Designing a minibinder against a Lactuca response regulatory domain

The target is a response regulatory domain-containing protein from Lactuca, the lettuce genus, and the sequence used may be just one domain of it.

Target sequence: MTRLRAVVVDDQRGQLMYASRMLRTSSFEVIAAVESGEAALDFLGLTGENDVKVDVDLILTDHDMTGISGYELLLELKKSELSNVPVVILSADANEERVKKCMDGGALMFLEKPLQAKDVANVYNAIVE

Starting binder, a helical chain of 63 residues: QTPFEVMPITEDEKRELKQLSKKDAITFLTLVLNHTLQNPDLTPEQRQTLKEYQAMLKRLAAQ

A model of the two together, with the target as the first chain:
Amino acid sequence: MTRLRAVVVDDQRGQLMYASRMLRTSSFEVIAAVESGEAALDFLGLTGENDVKVDVDLILTDHDMTGISGYELLLELKKSELSNVPVVILSADANEERVKKCMDGGALMFLEKPLQAKDVANVYNAIVE
Amino acid sequence: QTPFEVMPITEDEKRELKQLSKKDAITFLTLVLNHTLQNPDLTPEQRQTLKEYQAMLKRLAAQ
């Protein structure tokens, strides 16, 4: 089984640590766990002076964060060289309008917290077909 | 069928927990505990792991 490379983004460290653990106990390697959308863009080489290419298979991000939101991060990624990298939004608030907005913005999936084992399996399968 | 794995909190995770705020540590342990409780077929070893999570939460609540 091939491990997929994931970046996890959540400004609450307890949530960040939990989501990272859920991915690691499945078919993902967590290559970065960062506390802001800005830090995610930095890690991915999208804010720097150099073109640093990072191989990433999944970006799993919280929606409601200080600074840029998960939705804003999604839009930035879709404008970038990483536009083909799957983005999954994870949120405590999954109202219908928010889900539609994120899915229209190009998210692979929108998931409600807490992240469950079935969610992780579904994300993996959606990426590998 | 996708495996549902119940892992003990690693030594690396224990070190990270000590660096978290009380709120963040309680959040993490509560999430791990609730996830573990969703597994209907816990082995005896996994039940011991569950007791470890509960003990860690009790110690944090006492601080």

The site is mostly helical. It presents the target's Arg13, Gly14, Gln15, Met17, Tyr18, Arg21, Met22 and Ala117, with Gln12 and Pro114 in adjoining loops. The binder covers it mainly with its second and third helices.

All structures and outcomes here are computed, not measured: they express how a structure prediction model rates each variant's interface. Every change is made to the binder's working design, the best so far, and judged against it.

Design 1. F28Y+Y53I is predicted to be harmless but brings no gain, and the starting binder remains the working design. In the third helix, Tyr28 lies against the target's Gly14, Met17, Tyr18 and Arg21, just as Phe28 does. Ile53, in the fourth helix, gives up the tyrosine's hydrogen bond to target Arg21, which suggests that this bond is dispensable.

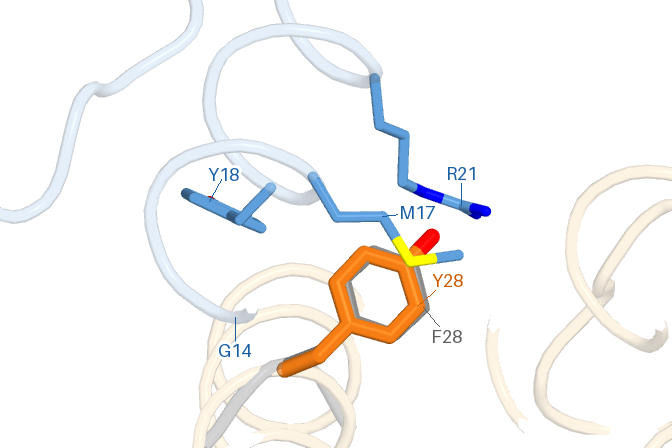
F28Y beside target Gly14, Met17, Tyr18 and Arg21, with the old side chain gray, the new one orange and target residues blue. Each close-up shows one of several predicted models, with close polar atoms joined by dashes; some don't hold up in repeat predictions, and the text doesn't count them.

Design 2. L31M+Y53K scores about level with the working design and is not kept. Leu31, in the third helix, rests on target Tyr18, and the longer methionine also reaches target Gln15 and Pro114. Lys53 makes no lasting contact. Either both changes matter little or their effects cancel.

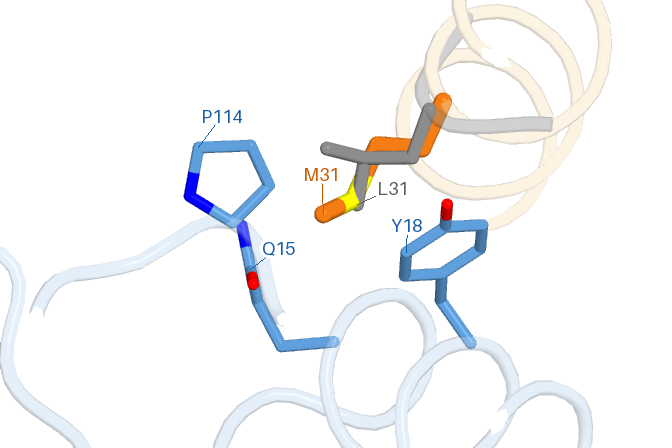
L31M with target Gln15, Tyr18 and Pro114.

Design 3. F28L+Q38W is a far poorer predicted binder. Leu28 holds on to the target's Met17 and Tyr18 but loses Gly14 and Arg21. Further along the same helix, Gln38 only grazes target Gln116, and tryptophan finds no steady partner. A broad aromatic ring may be needed to span the surface under position 28, though the tryptophan could share the blame.

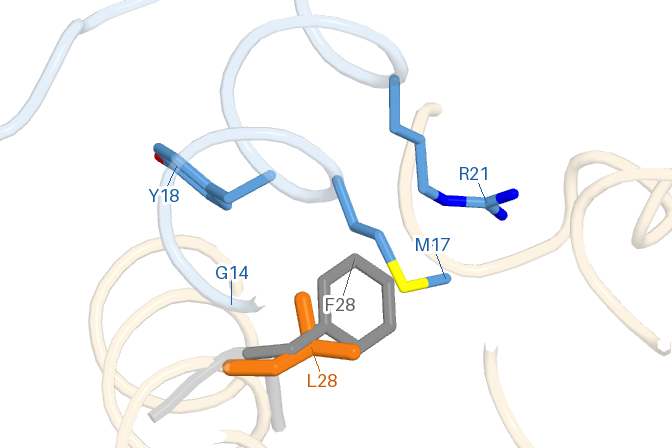
F28L with target Gly14, Met17, Tyr18 and Arg21.

Design 4. E13R is predicted to be very harmful. Glu13, in the binder's second helix, lies against target Met17 and Arg21 and forms a salt bridge with the latter. With arginine in its place, the model cannot dock the binder reliably. The likely cause is that a pairing of opposite charges becomes a repulsion.

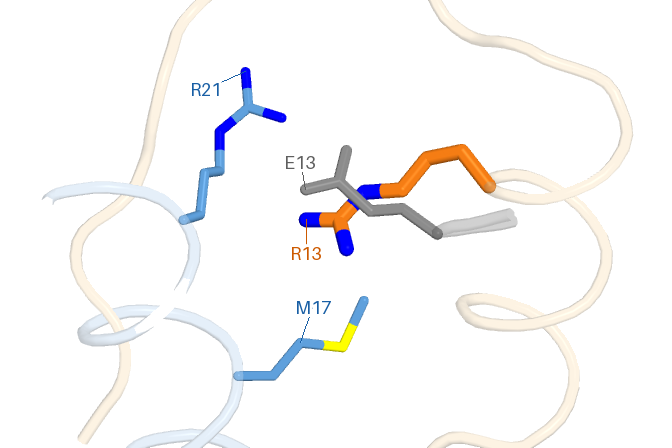
E13R, overlaid on the earlier design's pose, with target Met17 and Arg21.

Design 5. L20E+L31E scores far below the working design, and no dependable binding arrangement emerges. Leu20, in a binder loop, normally leans on target Arg13, while Leu31 meets target Tyr18. Both nonpolar side chains become carboxylates, which are costly to shield from water, but the pair does not reveal which is responsible.

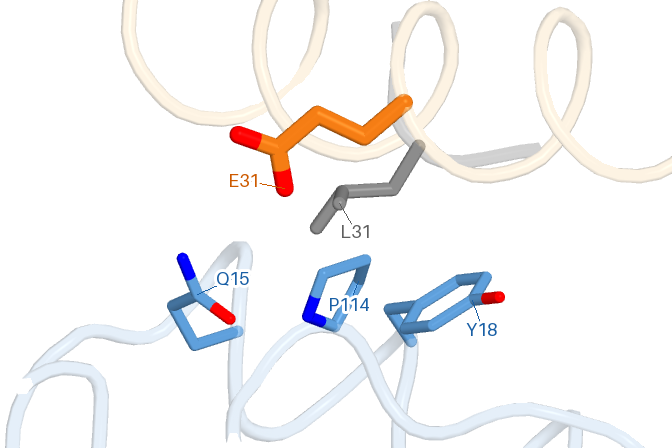
L31E, overlaid on the earlier design's pose, with target Gln15, Tyr18 and Pro114.

Design 6. E13D+D24G is a poorer predicted binder. The shorter Asp13 preserves the salt bridge to target Arg21 and the contact with target Met17. Asp24, in the third helix, sits against target Arg13 and Gly14 and hydrogen-bonds to the Gly14 backbone, whereas glycine merely brushes Gly14. Losing that anchor is a plausible cause, although the shorter acid may contribute.

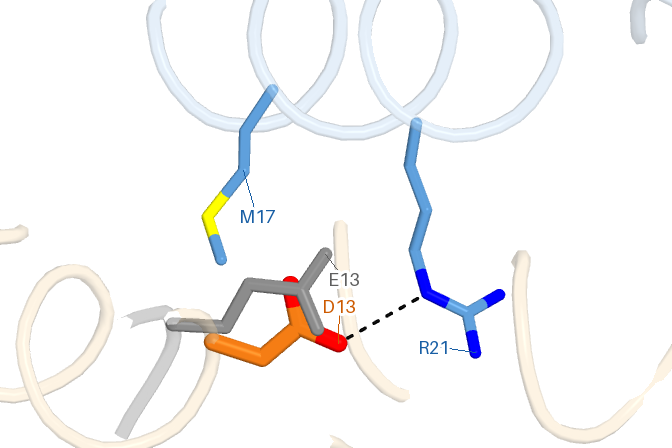
E13D with target Met17 and Arg21.

Design 7. L31D is predicted to be harmless, with no advantage to carry forward. Aspartate still touches target Tyr18. The binder's Thr27 leaves target Gly14 and Gln15, while its His35 picks up target Gln116. Position 31 thus appears to tolerate an acid, which shifts suspicion in design 5 toward L20E without settling the matter.

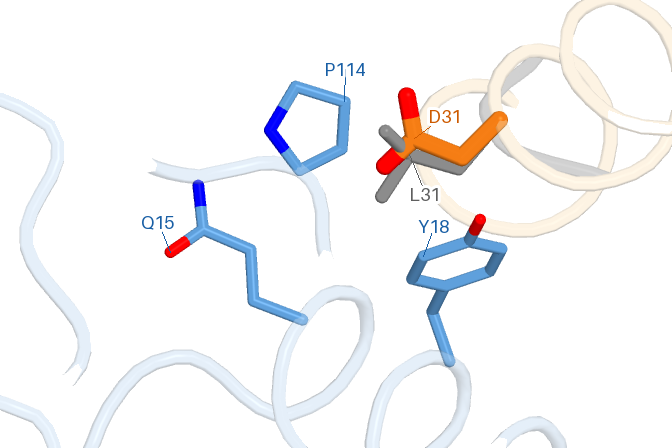
L31D with target Gln15, Tyr18 and Pro114.

Design 8. With E13S+L31S, the design scores far below the working one and has no convincing placement on the target. Serine cannot reproduce the salt bridge from Glu13 to target Arg21, and it offers target Tyr18 less surface than Leu31 does. Since position 31 accepts the small, polar aspartate, the missing charge at 13 is the likelier cause.

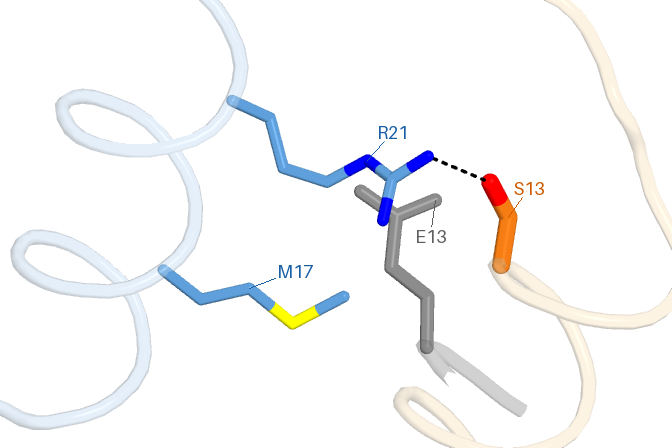
E13S, overlaid on the earlier design's pose, with target Met17 and Arg21.

Design 9. E5G+L33V is a better predicted binder and becomes the working design. Neither position 5, in the first helix, nor position 33, in the third, has a steady target contact before or after. The binder's Phe4 and His35 even part from target Ala117, and its Met7 loses a backbone hydrogen bond to target Arg21. The contacts do not explain the gain, and neither change can be credited alone.

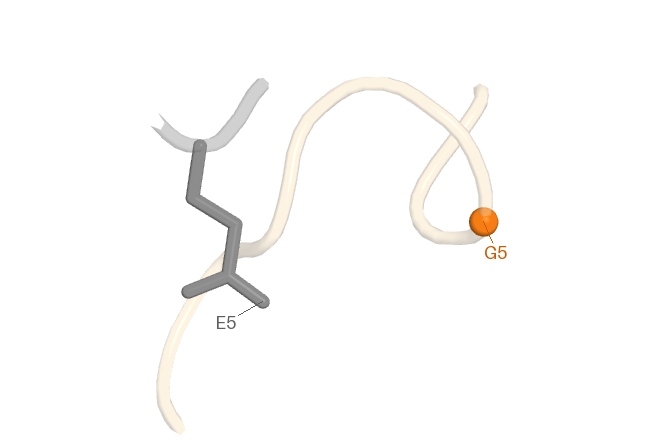
E5G, with the old binder overlaid on the new pose and no target residue near enough to draw.

Design 10. H35F scores about the same as the new working design and is set aside. His35, in the third helix, now touches only target Met22. Phenylalanine adds target Tyr18 and Ala117, and the binder's Gln38 gains a hydrogen bond to target Gln116. A nonpolar ring seems to fit this patch, yet the wider contact earns nothing.

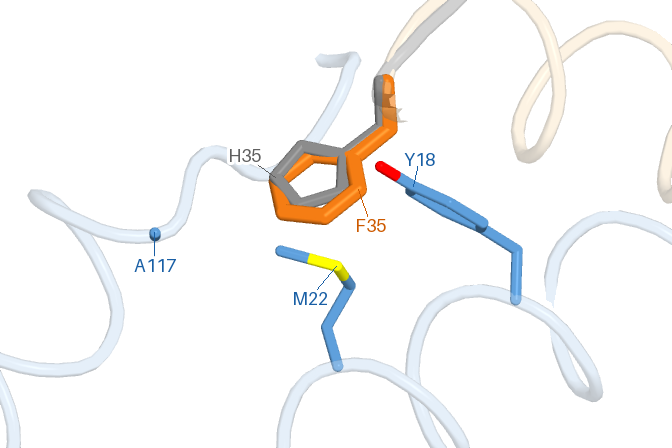
H35F with target Tyr18, Met22 and Ala117.

Design 11. T27N+H35W is predicted to be harmful. In the third helix, Asn27 trades the threonine's close fit against target Gly14 and Gln15 for hydrogen bonding to Gln15, including its backbone. Trp35 meets target Tyr18 as well as Met22. Meanwhile the binder's Asp24 loses its hold on target Gly14, hydrogen bond included. As in design 6, that loss may matter, though either change could cause it.

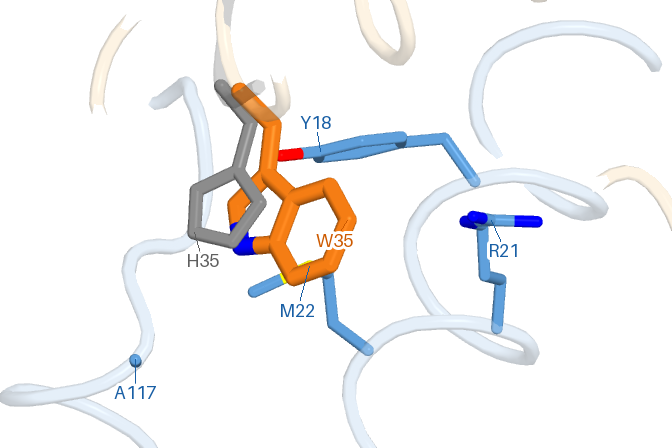
H35W with target Tyr18, Arg21, Met22 and Ala117.

Design 12. L17K+L31Q is a much poorer predicted binder, for which the model settles on no trustworthy complex. Leu17, in the second helix, only skims target Met17 in the working design, and Leu31 contacts target Tyr18. Lysine might disturb the binder's own packing or bring positive charge near the target's arginines, but the glutamine cannot be ruled out.

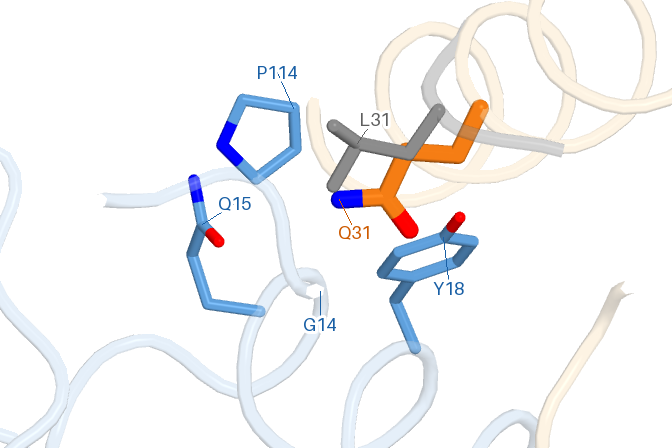
L31Q, overlaid on the earlier design's pose, with target Gly14, Gln15, Tyr18 and Pro114.

Design 13. E16R scores far below the working design. Like the glutamate it replaces in the second helix, Arg16 touches target Met17, but it also puts a positive charge close to target Arg24. The binder shifts on the site, and its Pro8 and Val32 lose contact with target Arg21. Repulsion between like charges probably drives the displacement.

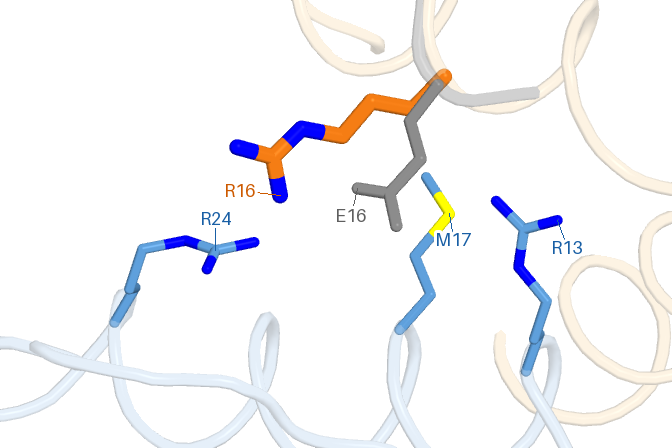
E16R with target Arg13, Met17 and Arg24.

Design 14. L31F is predicted to be strongly harmful. The ring keeps target Tyr18 and adds Pro114, while the binder's Met7 bonds to target Arg21 and its Glu16 forms a salt bridge with target Arg13. However, binder Thr27 leaves target Gly14, and binder Pro8 and Val32 leave target Arg21. A rigid, bulky ring may unseat the third helix where methionine and aspartate can be accommodated.

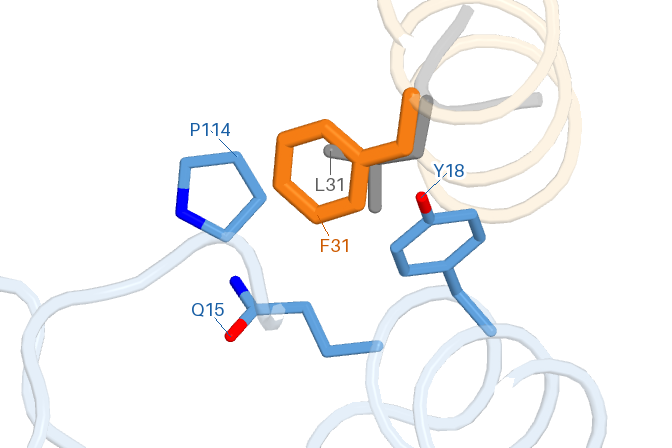
L31F with target Gln15, Tyr18 and Pro114.

Design 15. P8G scores above the working design and replaces it. Pro8, in the loop after the first helix, makes a backbone hydrogen bond to target Arg21. Glycine scarcely reaches that arginine, and the binder's Met7 backbone takes over the bond. A more flexible loop may settle better around Arg21. The Met7 bond alone cannot be the explanation, since design 14 has it too.

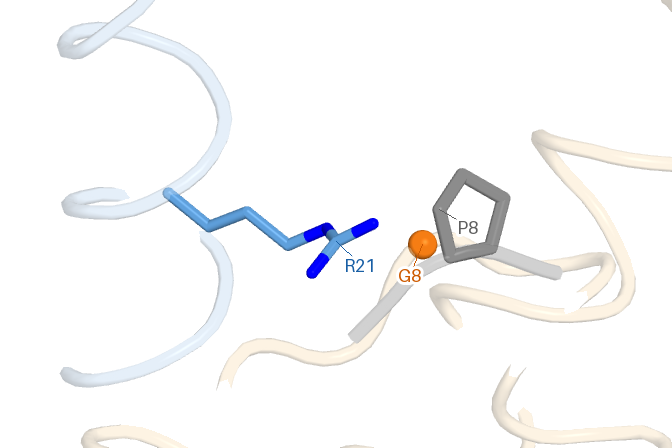
P8G with target Arg21.

Design 16. E13Q+E16F is a far poorer predicted binder, and its position on the target is left uncertain. Both of these binder glutamates ordinarily touch target Met17, and Glu13 pairs with target Arg21. Glutamine keeps the shape but not the charge, while phenylalanine removes another acid and adds bulk. The result fits a need for negative charge here, without separating the two positions.

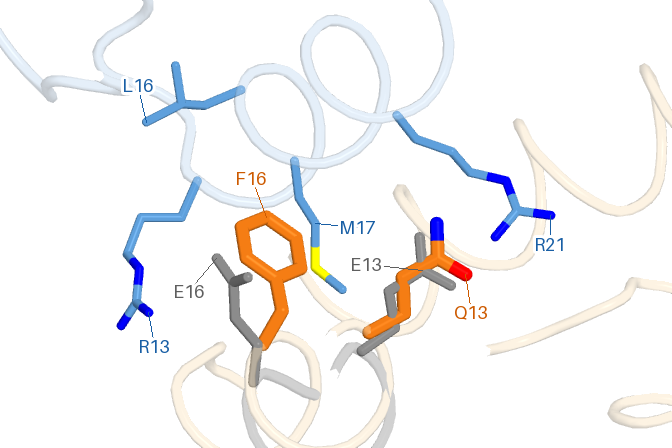
E13Q+E16F, overlaid on the earlier design's pose, with target Arg13, Leu16, Met17 and Arg21.

Design 17. G8L is predicted to be harmful and is not kept. Leu8 takes the backbone hydrogen bond to target Arg21 back from binder Met7, restoring the arrangement seen with proline, and binder Leu17 closes on target Met17. Glycine outscores both proline and leucine, so its backbone freedom is probably what suits this loop.

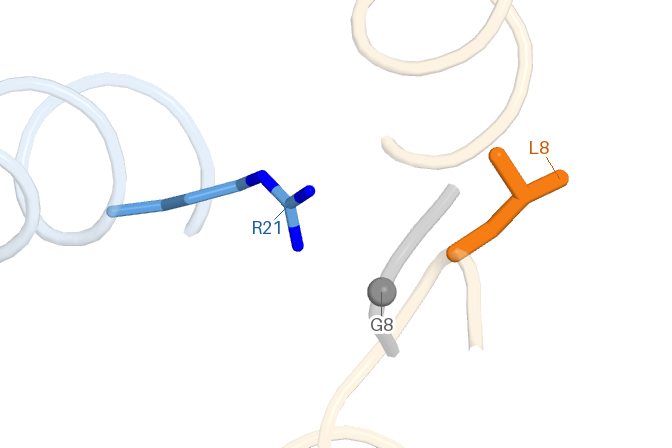
G8L with target Arg21.

The best overall is design 15, which carries E5G+P8G+L33V. It is a far better predicted binder than the start, and its interface is modelled with confidence.

Final sequence: QTPFGVMGITEDEKRELKQLSKKDAITFLTLVVNHTLQNPDLTPEQRQTLKEYQAMLKRLAAQ

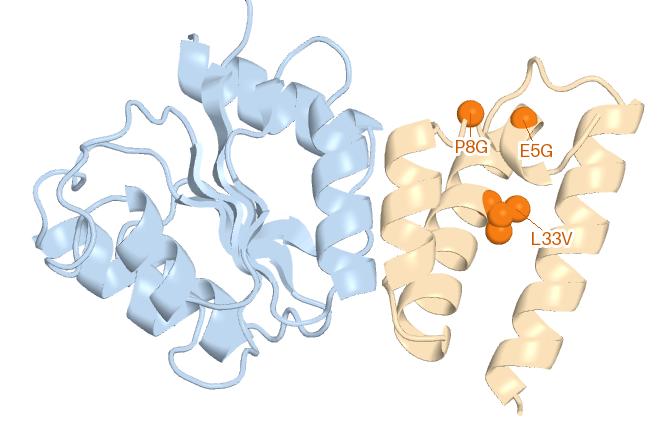
The final complex, with the target pale blue, the binder pale orange and side chains that differ from the start as orange spheres.

The predictions favor a binder that meets this arginine-rich site with acids and covers its nonpolar center with a ring. Binder position 13 wants a carboxylate, preferably glutamate, for target Arg21, and position 16 does best as glutamate beside target Met17. Position 28 suits phenylalanine, or apparently tyrosine, lying across target Gly14, Met17, Tyr18 and Arg21. Binder Leu20, Asp24 and Thr27 cover the stretch from target Arg13 to Gln15 and seem worth keeping, although the evidence comes only from paired changes. Binder Val32 adds nonpolar contact with target Tyr18 and Arg21.

Position 31 accepts leucine, methionine or aspartate, position 35 accepts histidine or phenylalanine, and Tyr53 appears optional. Glycine is favored at position 8, along with the Gly5 and Val33 pair, though none of these grips the target directly. The predictions argue against arginine at 13 or 16, a neutral residue at 13, phenylalanine at 31 and probably a smaller, nonaromatic side chain at 28.